The starting design was a nanobody aimed at an AHH domain-containing protein from Xanthomonas, and it had no well-defined place on that target. Nothing was tested at the bench: all structures and changes in binding were computed.

The target: MPASNVILHSHHVIEQSIFRRNPLLKKLVEHGFIDQDISTNRLYLPVEGSLADELETSPHRGRTRTSYTDGITLTLDEILDGPDGRAALTNDPVALKRVAEQINELQDTLKVALINGDVYATTPDRLTKEEANAQNRKTFSDI

The starting nanobody: QVQLQESGGGLVQPGGSLRLSCAASGTTFRLSRMGWYRQAPGKERELVASIGSIRGTEYAESVEGRFTISRDNVKNTLYLQMNSLKPEDTAMYYCRDFYTDSWGQGTQVTVSS

Backbone model:
Amino acid sequence: MPASNVILHSHHVIEQSIFRRNPLLKKLVEHGFIDQDISTNRLYLPVEGSLADELETSPHRGRTRTSYTDGITLTLDEILDGPDGRAALTNDPVALKRVAEQINELQDTLKVALINGDVYATTPDRLTKEEANAQNRKTFSDI
Amino acid sequence: QVQLQESGGGLVQPGGSLRLSCAASGTTFRLSRMGWYRQAPGKERELVASIGSIRGTEYAESVEGRFTISRDNVKNTLYLQMNSLKPEDTAMYYCRDFYTDSWGQGTQVTVSS
């Protein structure tokens, strides 16, 4: 019988490095609204690019595409620059809750886009890095 | 695929108000950036307003302060509240789903004294 192989890896939908850097996410973690390691922020994705292509989903193998990280970073910056983001940084409890809801919605949106192969955590076999980056930029523009 | 159906157009006097609706079919509405475009006779179709699932709203300069775009993700419906209407706002108004690149068939808005 064939030996077992690792088929799926757990992807942090919003990456750990973003959680470490972003002041809004730090504030929400501090107040117990979000956590980088719970299921809200996790999604299992195929390790092998060929399997990802077959399933028509994003693979997760190695370092995340810069275009993925940049899309999330820019979205969080827009939230931070808004009135709820600014108020959340000063510990306004209503603003903290509203921002946490926006972050949960971003996580849910990215999960569906990853599953549908509309955004890529890593490059699938059928695309070049630049094609994956271009698709990521388009998807972040279109959500 | 998403099917989009606009409604709420009509004839209105200058200074009046209308509320356009766009009903979307399908399960991906809440993911999509949605927008309203308009096209007057002899002119090119132009973006009026757009609203993202997460990211913010955008408005054409000609309508900012007068029009408000909004969405209801439970009803899968996009709205455009149009206040202080001017004759220049006369056009066919189209709903667009950016994610699927889908368009509705349009609803006519006519602003005339």

Numbering runs sequentially along each chain, without an antibody scheme. Every edit was to the nanobody, and the contact partners named are target residues. Each mutant was built on and compared with the reference, the best design up to then.

## Mutant 1

The edits were leucine 31 to tyrosine in CDR1, glycine 52 to aspartate and isoleucine 54 to leucine in CDR2, and tyrosine 99 to phenylalanine in CDR3. None had established contacts. The mutant ranked lower and still lacked a reliable pose, so contacts offered no explanation.

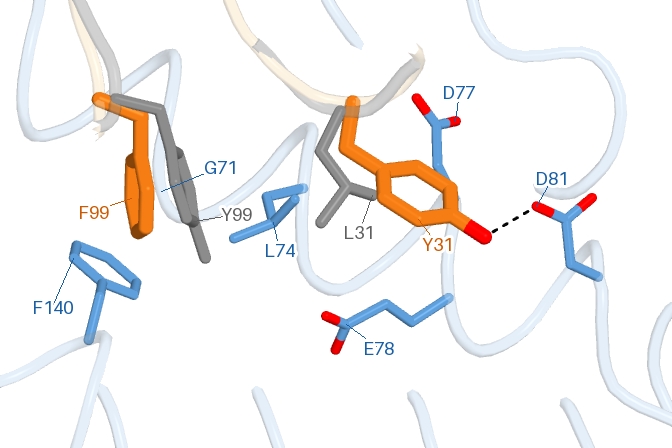
Tyrosine 99 to phenylalanine and leucine 31 to tyrosine near target Leu74, Glu78 and Phe140, with the old binder overlaid on the new pose, old side chains gray, new ones orange and target residues blue. Only one of the repeated predictions is pictured each time, with dashes for its possible hydrogen bonds; the text counts only contacts that most of the models share.

## Mutant 2

Glycine 52, in CDR2 and without a known partner, was changed to serine. This came out far ahead in the prediction and became the reference. The nanobody now docked, with the serine hydrogen-bonded to the backbone of Ile143, the target's last residue. A small hydroxyl probably anchored the loop without crowding it.

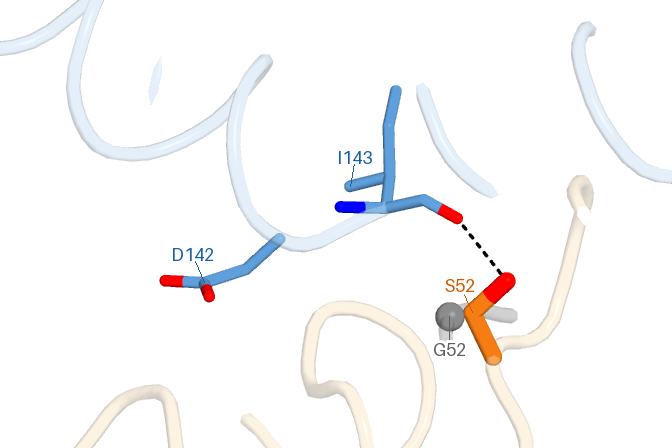
Glycine 52 to serine beside target Asp142 and Ile143.

## Mutant 3

Next came tyrosine 99 to valine. The tyrosine had hydrogen-bonded to Asp118, Gln135 and Thr139, lain against Asp118, Lys138 and Asp142, and bonded through its backbone to Lys138. The edit was predicted to impair binding severely. Valine touched only Asp142, and contacts shifted in both other loops. It presumably lacked the reach and hydroxyl for this polar patch.

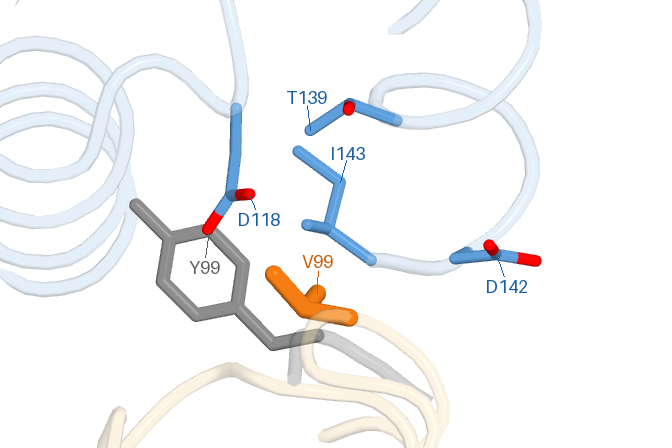
Tyrosine 99 to valine near target Asp118, Thr139 and Asp142, with the old binder overlaid on the new pose.

## Mutant 4

In CDR1, leucine 31 went to proline and serine 32 to tyrosine. The leucine had rested on Thr109, Val112, Ala113 and Asp118, while the serine merely grazed Asp142. The calculation favored the pair, making it the reference.

Proline kept only Val112, but tyrosine covered Thr109, Ala113, Asp118 and Ile143 and hydrogen-bonded to Asp118. The nanobody's Arg30 switched its salt bridge from Glu105 to Asp118. A ring with a polar tip plausibly suited this mixed surface, though neither edit was tried alone.

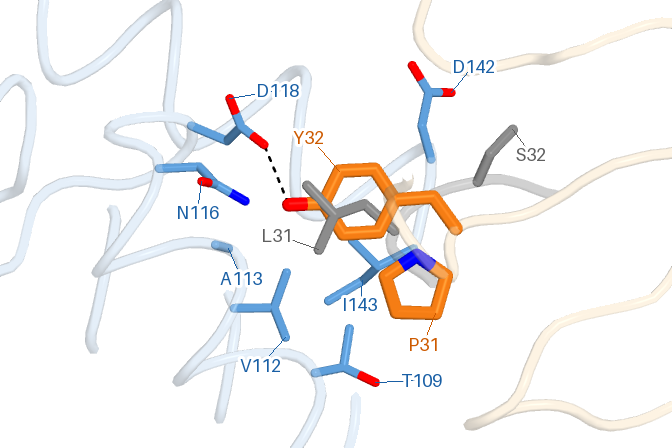
Serine 32 to tyrosine and leucine 31 to proline with target Thr109, Val112, Ala113 and Asp118.

## Mutant 5

This combined arginine 30 to valine, arginine 33 to asparagine, serine 52 to arginine and tyrosine 99 to lysine. Position 30 had contacted Asn116 and Asp118, position 33 had paired backbones with Asp142, position 52 had bonded to Ile143, and position 99 to Asp118, Gln135 and Lys138.

It ranked far lower. Lysine formed a salt bridge with Asp118, but valine only brushed Val112, and positions 33 and 52 touched their partners without hydrogen bonds. The new charge pair apparently could not replace the lost network.

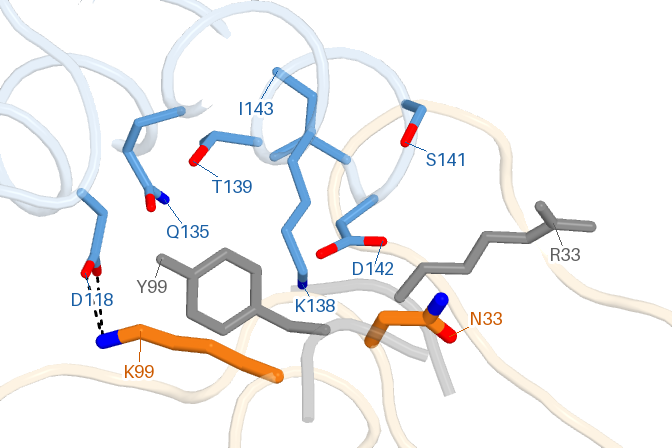
Tyrosine 99 to lysine and arginine 33 to asparagine near target Asp118, Gln135 and Asp142.

## Mutant 6

Arginine 30 to histidine accompanied serine 52 to leucine, replacing the salt bridge partner of Asp118 and the hydroxyl bonded to Ile143. The result was computed to be strongly unfavorable, and docking became uncertain. Histidine is shorter and mostly neutral, and leucine has no hydroxyl, so either could have been responsible.

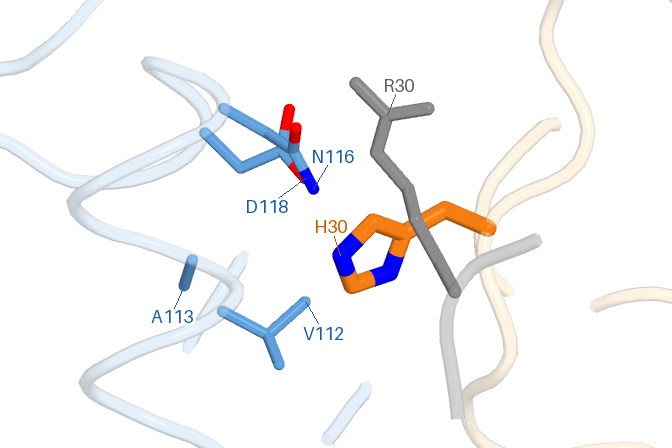
Arginine 30 to histidine, overlaid on the earlier pose near target Asn116 and Asp118.

## Mutant 7

Here the edits were proline 31 to leucine, tyrosine 32 to serine, serine 53 to isoleucine and tyrosine 99 to leucine. The proline had touched Val112, the serine Glu105, and both tyrosines had bonded to Asp118. The mutant fell far behind in the prediction, with no dependable pose. Removing both rings around Asp118 was a plausible cause, though not an isolated one.

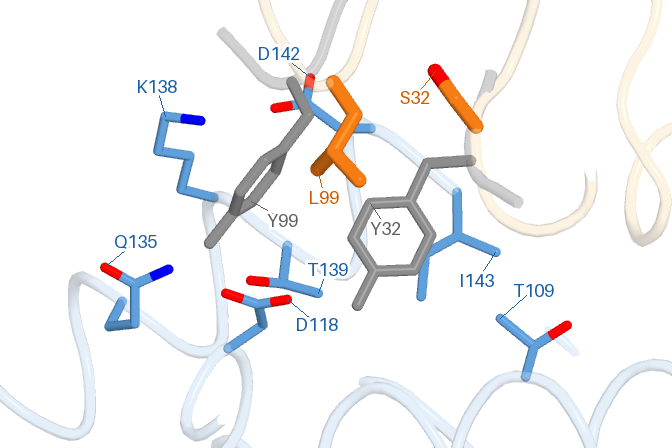
Tyrosine 99 to leucine and tyrosine 32 to serine near target Thr109, Asp118 and Gln135.

## Mutant 8

Phenylalanine 98, which leaned on Asp142 from CDR3, went to glutamine. Predicted binding was essentially unchanged, and the reference stayed. Glutamine kept the contact and added a hydrogen bond, perhaps only repaying the cost of taking its amide out of water.

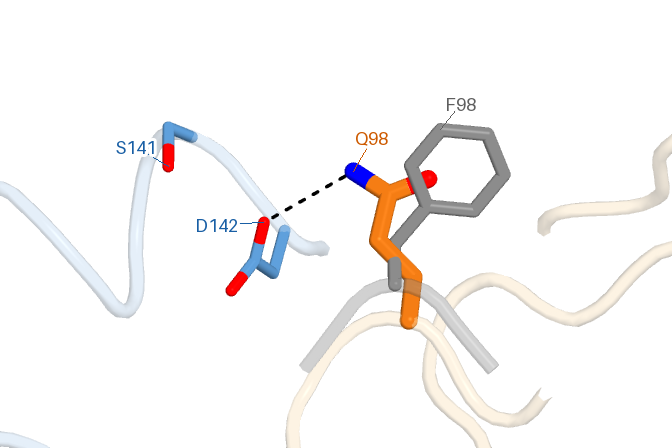
Phenylalanine 98 to glutamine beside target Ser141 and Asp142.

## Mutant 9

The edits were arginine 30 to lysine, tyrosine 32 to serine, serine 53 to threonine and isoleucine 54 to leucine. The first two residues had held Asp118, the serine had touched Glu105, and the isoleucine had nestled against Leu106, Thr109 and Ile143. The calculation heavily disfavored this set, and no clear pose emerged. Since the other swaps were conservative, the missing ring was a suspect, but shape changes could also have mattered.

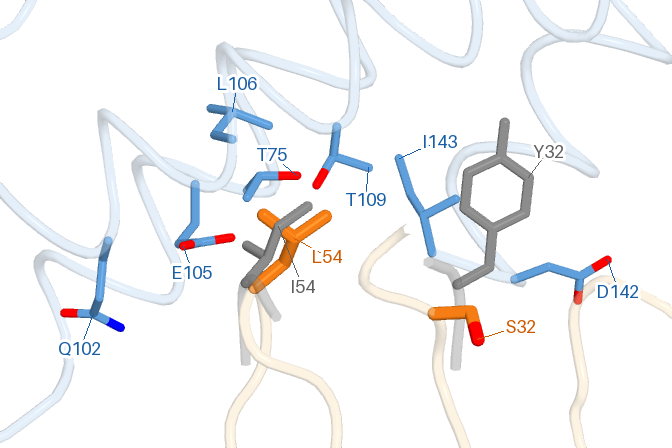
Isoleucine 54 to leucine and tyrosine 32 to serine near target Leu106, Thr109 and Ile143.

## Mutant 10

In CDR2, arginine 55 to tyrosine replaced a residue salt-bridged to Glu78. It was predicted to improve binding and became the reference. Tyrosine lay against Thr75 and Glu78 and hydrogen-bonded to both, although some CDR1 packing was lost. Covering this helix with a ring while retaining polar bonds seemed worth more than the charge.

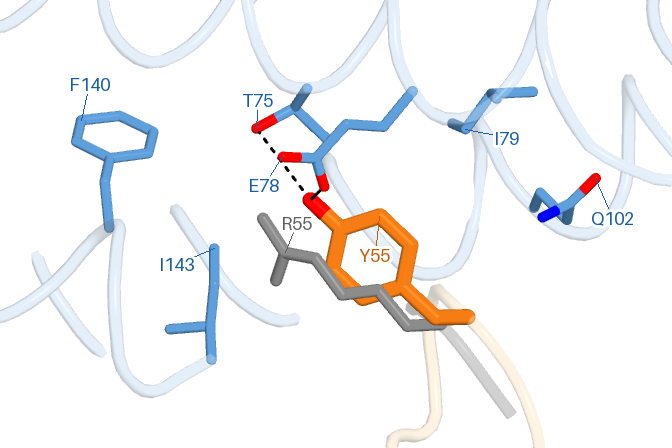
Arginine 55 to tyrosine beside target Thr75 and Glu78.

## Mutant 11

Serine 53, resting against Glu105, was changed to aspartate. The mutant ranked much lower and lost its defined pose. Repulsion between neighboring carboxylates was the likely reason.

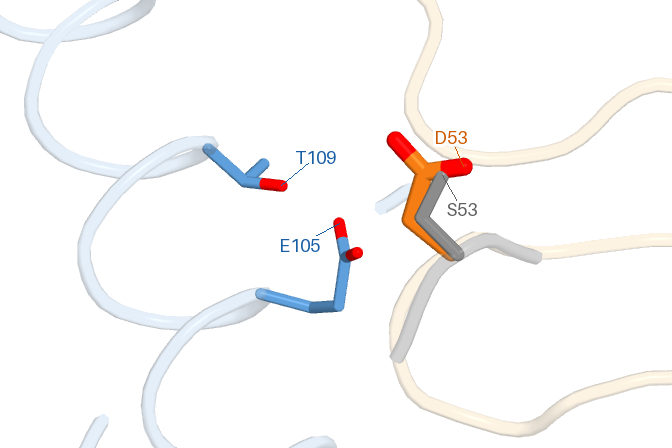
Serine 53 to aspartate, overlaid on the earlier pose near target Glu105 and Thr109.

## Mutant 12

Arginine 33 to threonine altered the CDR1 residue whose backbone paired with that of Asp142. This was computed to be very unfavorable, leaving the placement unresolved. A backbone contact alone did not explain that; perhaps a long, positive side chain supported the loop or complemented the acidic surroundings.

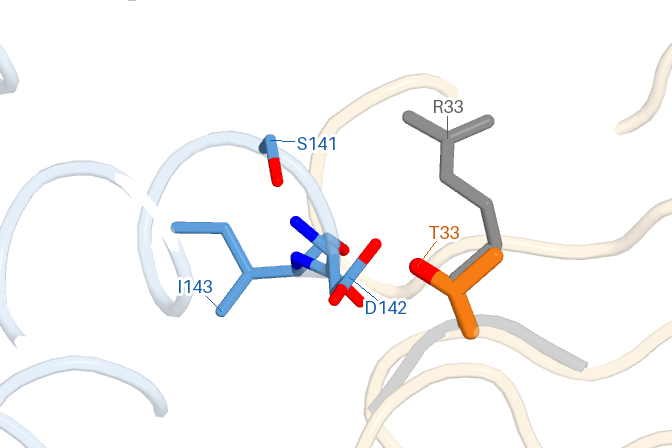
Arginine 33 to threonine, overlaid on the earlier pose near target Asp142 and Ile143.

## Mutant 13

The edit was serine 52 to aspartate, at the hydrogen bond to the Ile143 backbone. Binding was predicted to suffer greatly, and no trustworthy pose remained. Aspartate normally cannot donate a side-chain hydrogen bond, and its charge may have clashed with the target's acidic end.

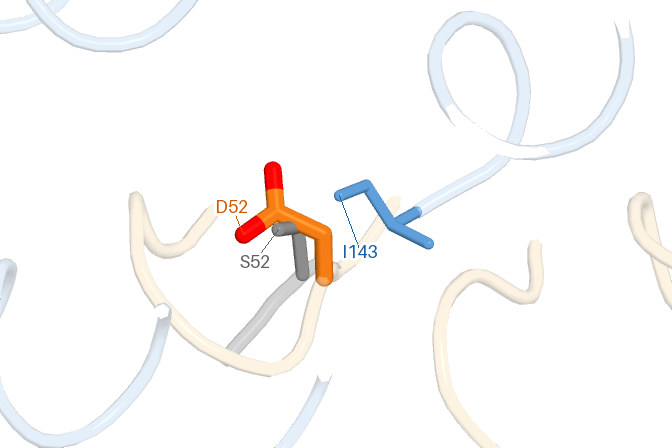
Serine 52 to aspartate, overlaid on the earlier pose beside target Ile143.

## Mutant 14

This joined threonine 28 to asparagine, phenylalanine 29 to isoleucine, arginine 33 to lysine and phenylalanine 98 to glutamine. The first two had no consistent partners, and the others met Asp142. The combination came out ahead in the prediction and became the reference.

Lysine preserved the backbone pairing, glutamine bonded to Asp142, and positions 28 and 29 remained without steady contacts. The nanobody's Arg30 and Pro31 regained packing on Asp118 and Val112, respectively. CDR1 may have settled better, but no single edit could be credited, and the glutamine alone had been neutral.

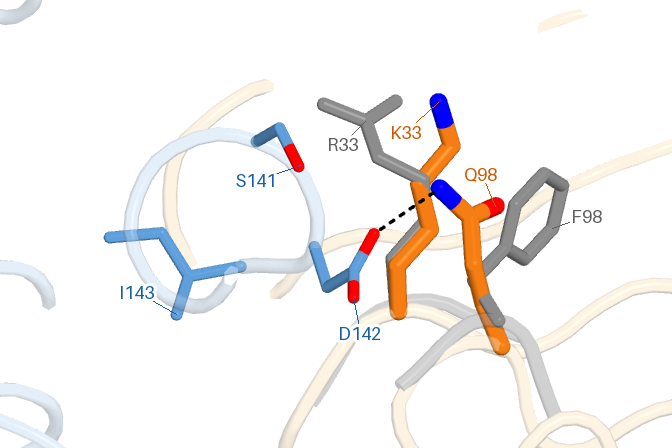
Phenylalanine 98 to glutamine and arginine 33 to lysine near target Asp142 and Ile143.

## Mutant 15

Isoleucine 54 went to glycine. It had fitted against Glu105, Leu106, Thr109 and Ile143, with its backbone bonded to Gln102. The calculation strongly disfavored the edit. Glycine paired backbones with Ile79 instead, and the nanobody's Ser52 lost its bond to Ile143. Removing the hydrophobic side chain probably let CDR2 slip.

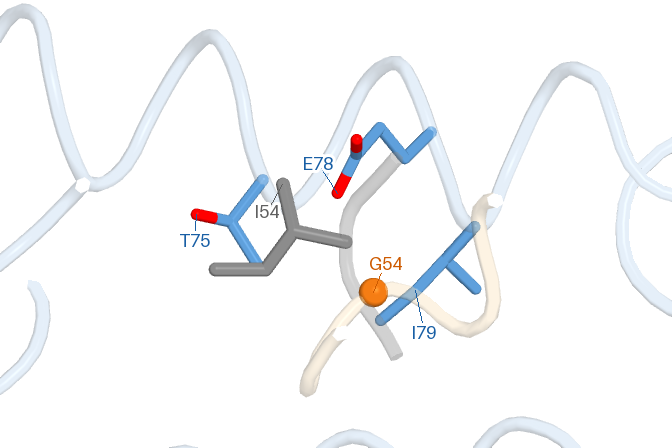
Isoleucine 54 to glycine near target Thr75, Glu78 and Ile79, with the old binder overlaid on the new pose.

## Mutant 16

The edits were proline 31 to tryptophan, lysine 33 to phenylalanine, isoleucine 54 to glutamate and tyrosine 99 to glutamate. These residues had engaged Val112, Asp142, the Leu106 patch and the Asp118 patch, respectively. The mutant ranked far lower and could not be placed reliably. Added bulk, or acids facing hydrophobic and acidic surfaces, could each have contributed.

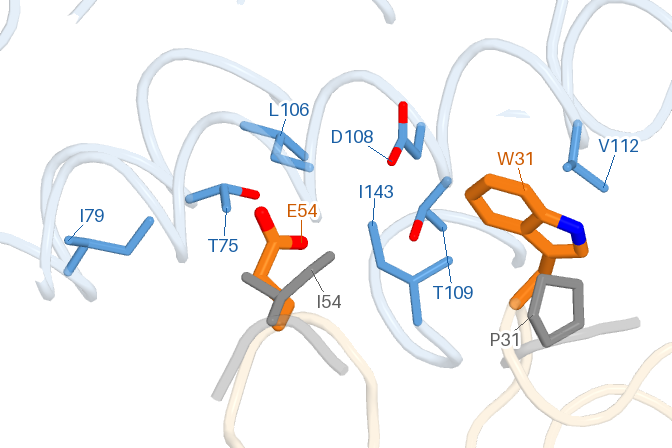
Isoleucine 54 to glutamate and proline 31 to tryptophan, overlaid on the earlier pose near target Leu106, Thr109 and Val112.

## What the predictions favored

Mutant 14 was the best overall, ranking far above the start with a confidently modelled interface. It carried the edits of mutants 2, 4 and 10 along with its own.

Its sequence: QVQLQESGGGLVQPGGSLRLSCAASGTNIRPYKMGWYRQAPGKERELVASISSIYGTEYAESVEGRFTISRDNVKNTLYLQMNSLKPEDTAMYYCRDQYTDSWGQGTQVTVSS

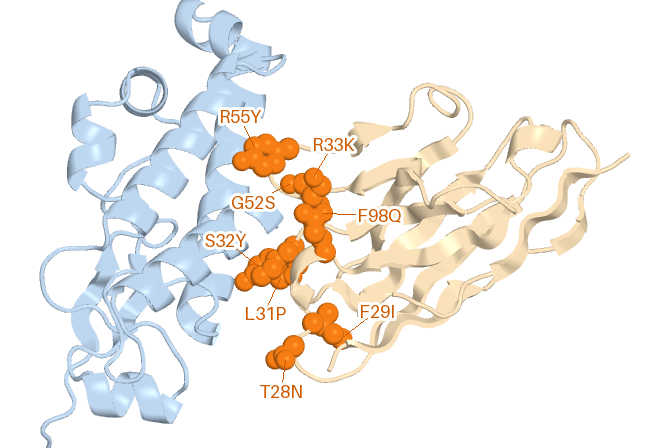
The final complex, with the target pale blue, the nanobody pale orange and side chains differing from the start as orange spheres.

The predictions favored a binder that gripped the target's C-terminal end and the adjacent helices. In CDR2, that meant a small hydroxyl at 52 for the Ile143 backbone, a hydrophobic side chain at 54 against Leu106 and Thr109, and tyrosine at 55 for Thr75 and Glu78. Around Asp118, the best design offered arginine at 30 and tyrosines at 32 and 99, the latter also reaching Gln135. Near Asp142, position 33 did best with a long, positive residue, while 98 accepted phenylalanine or glutamine.

The calculation argued against acids at 52 or 53, threonine at 33, stripping the side chain from 54, and replacing the nanobody's Tyr99 with a small hydrophobic residue.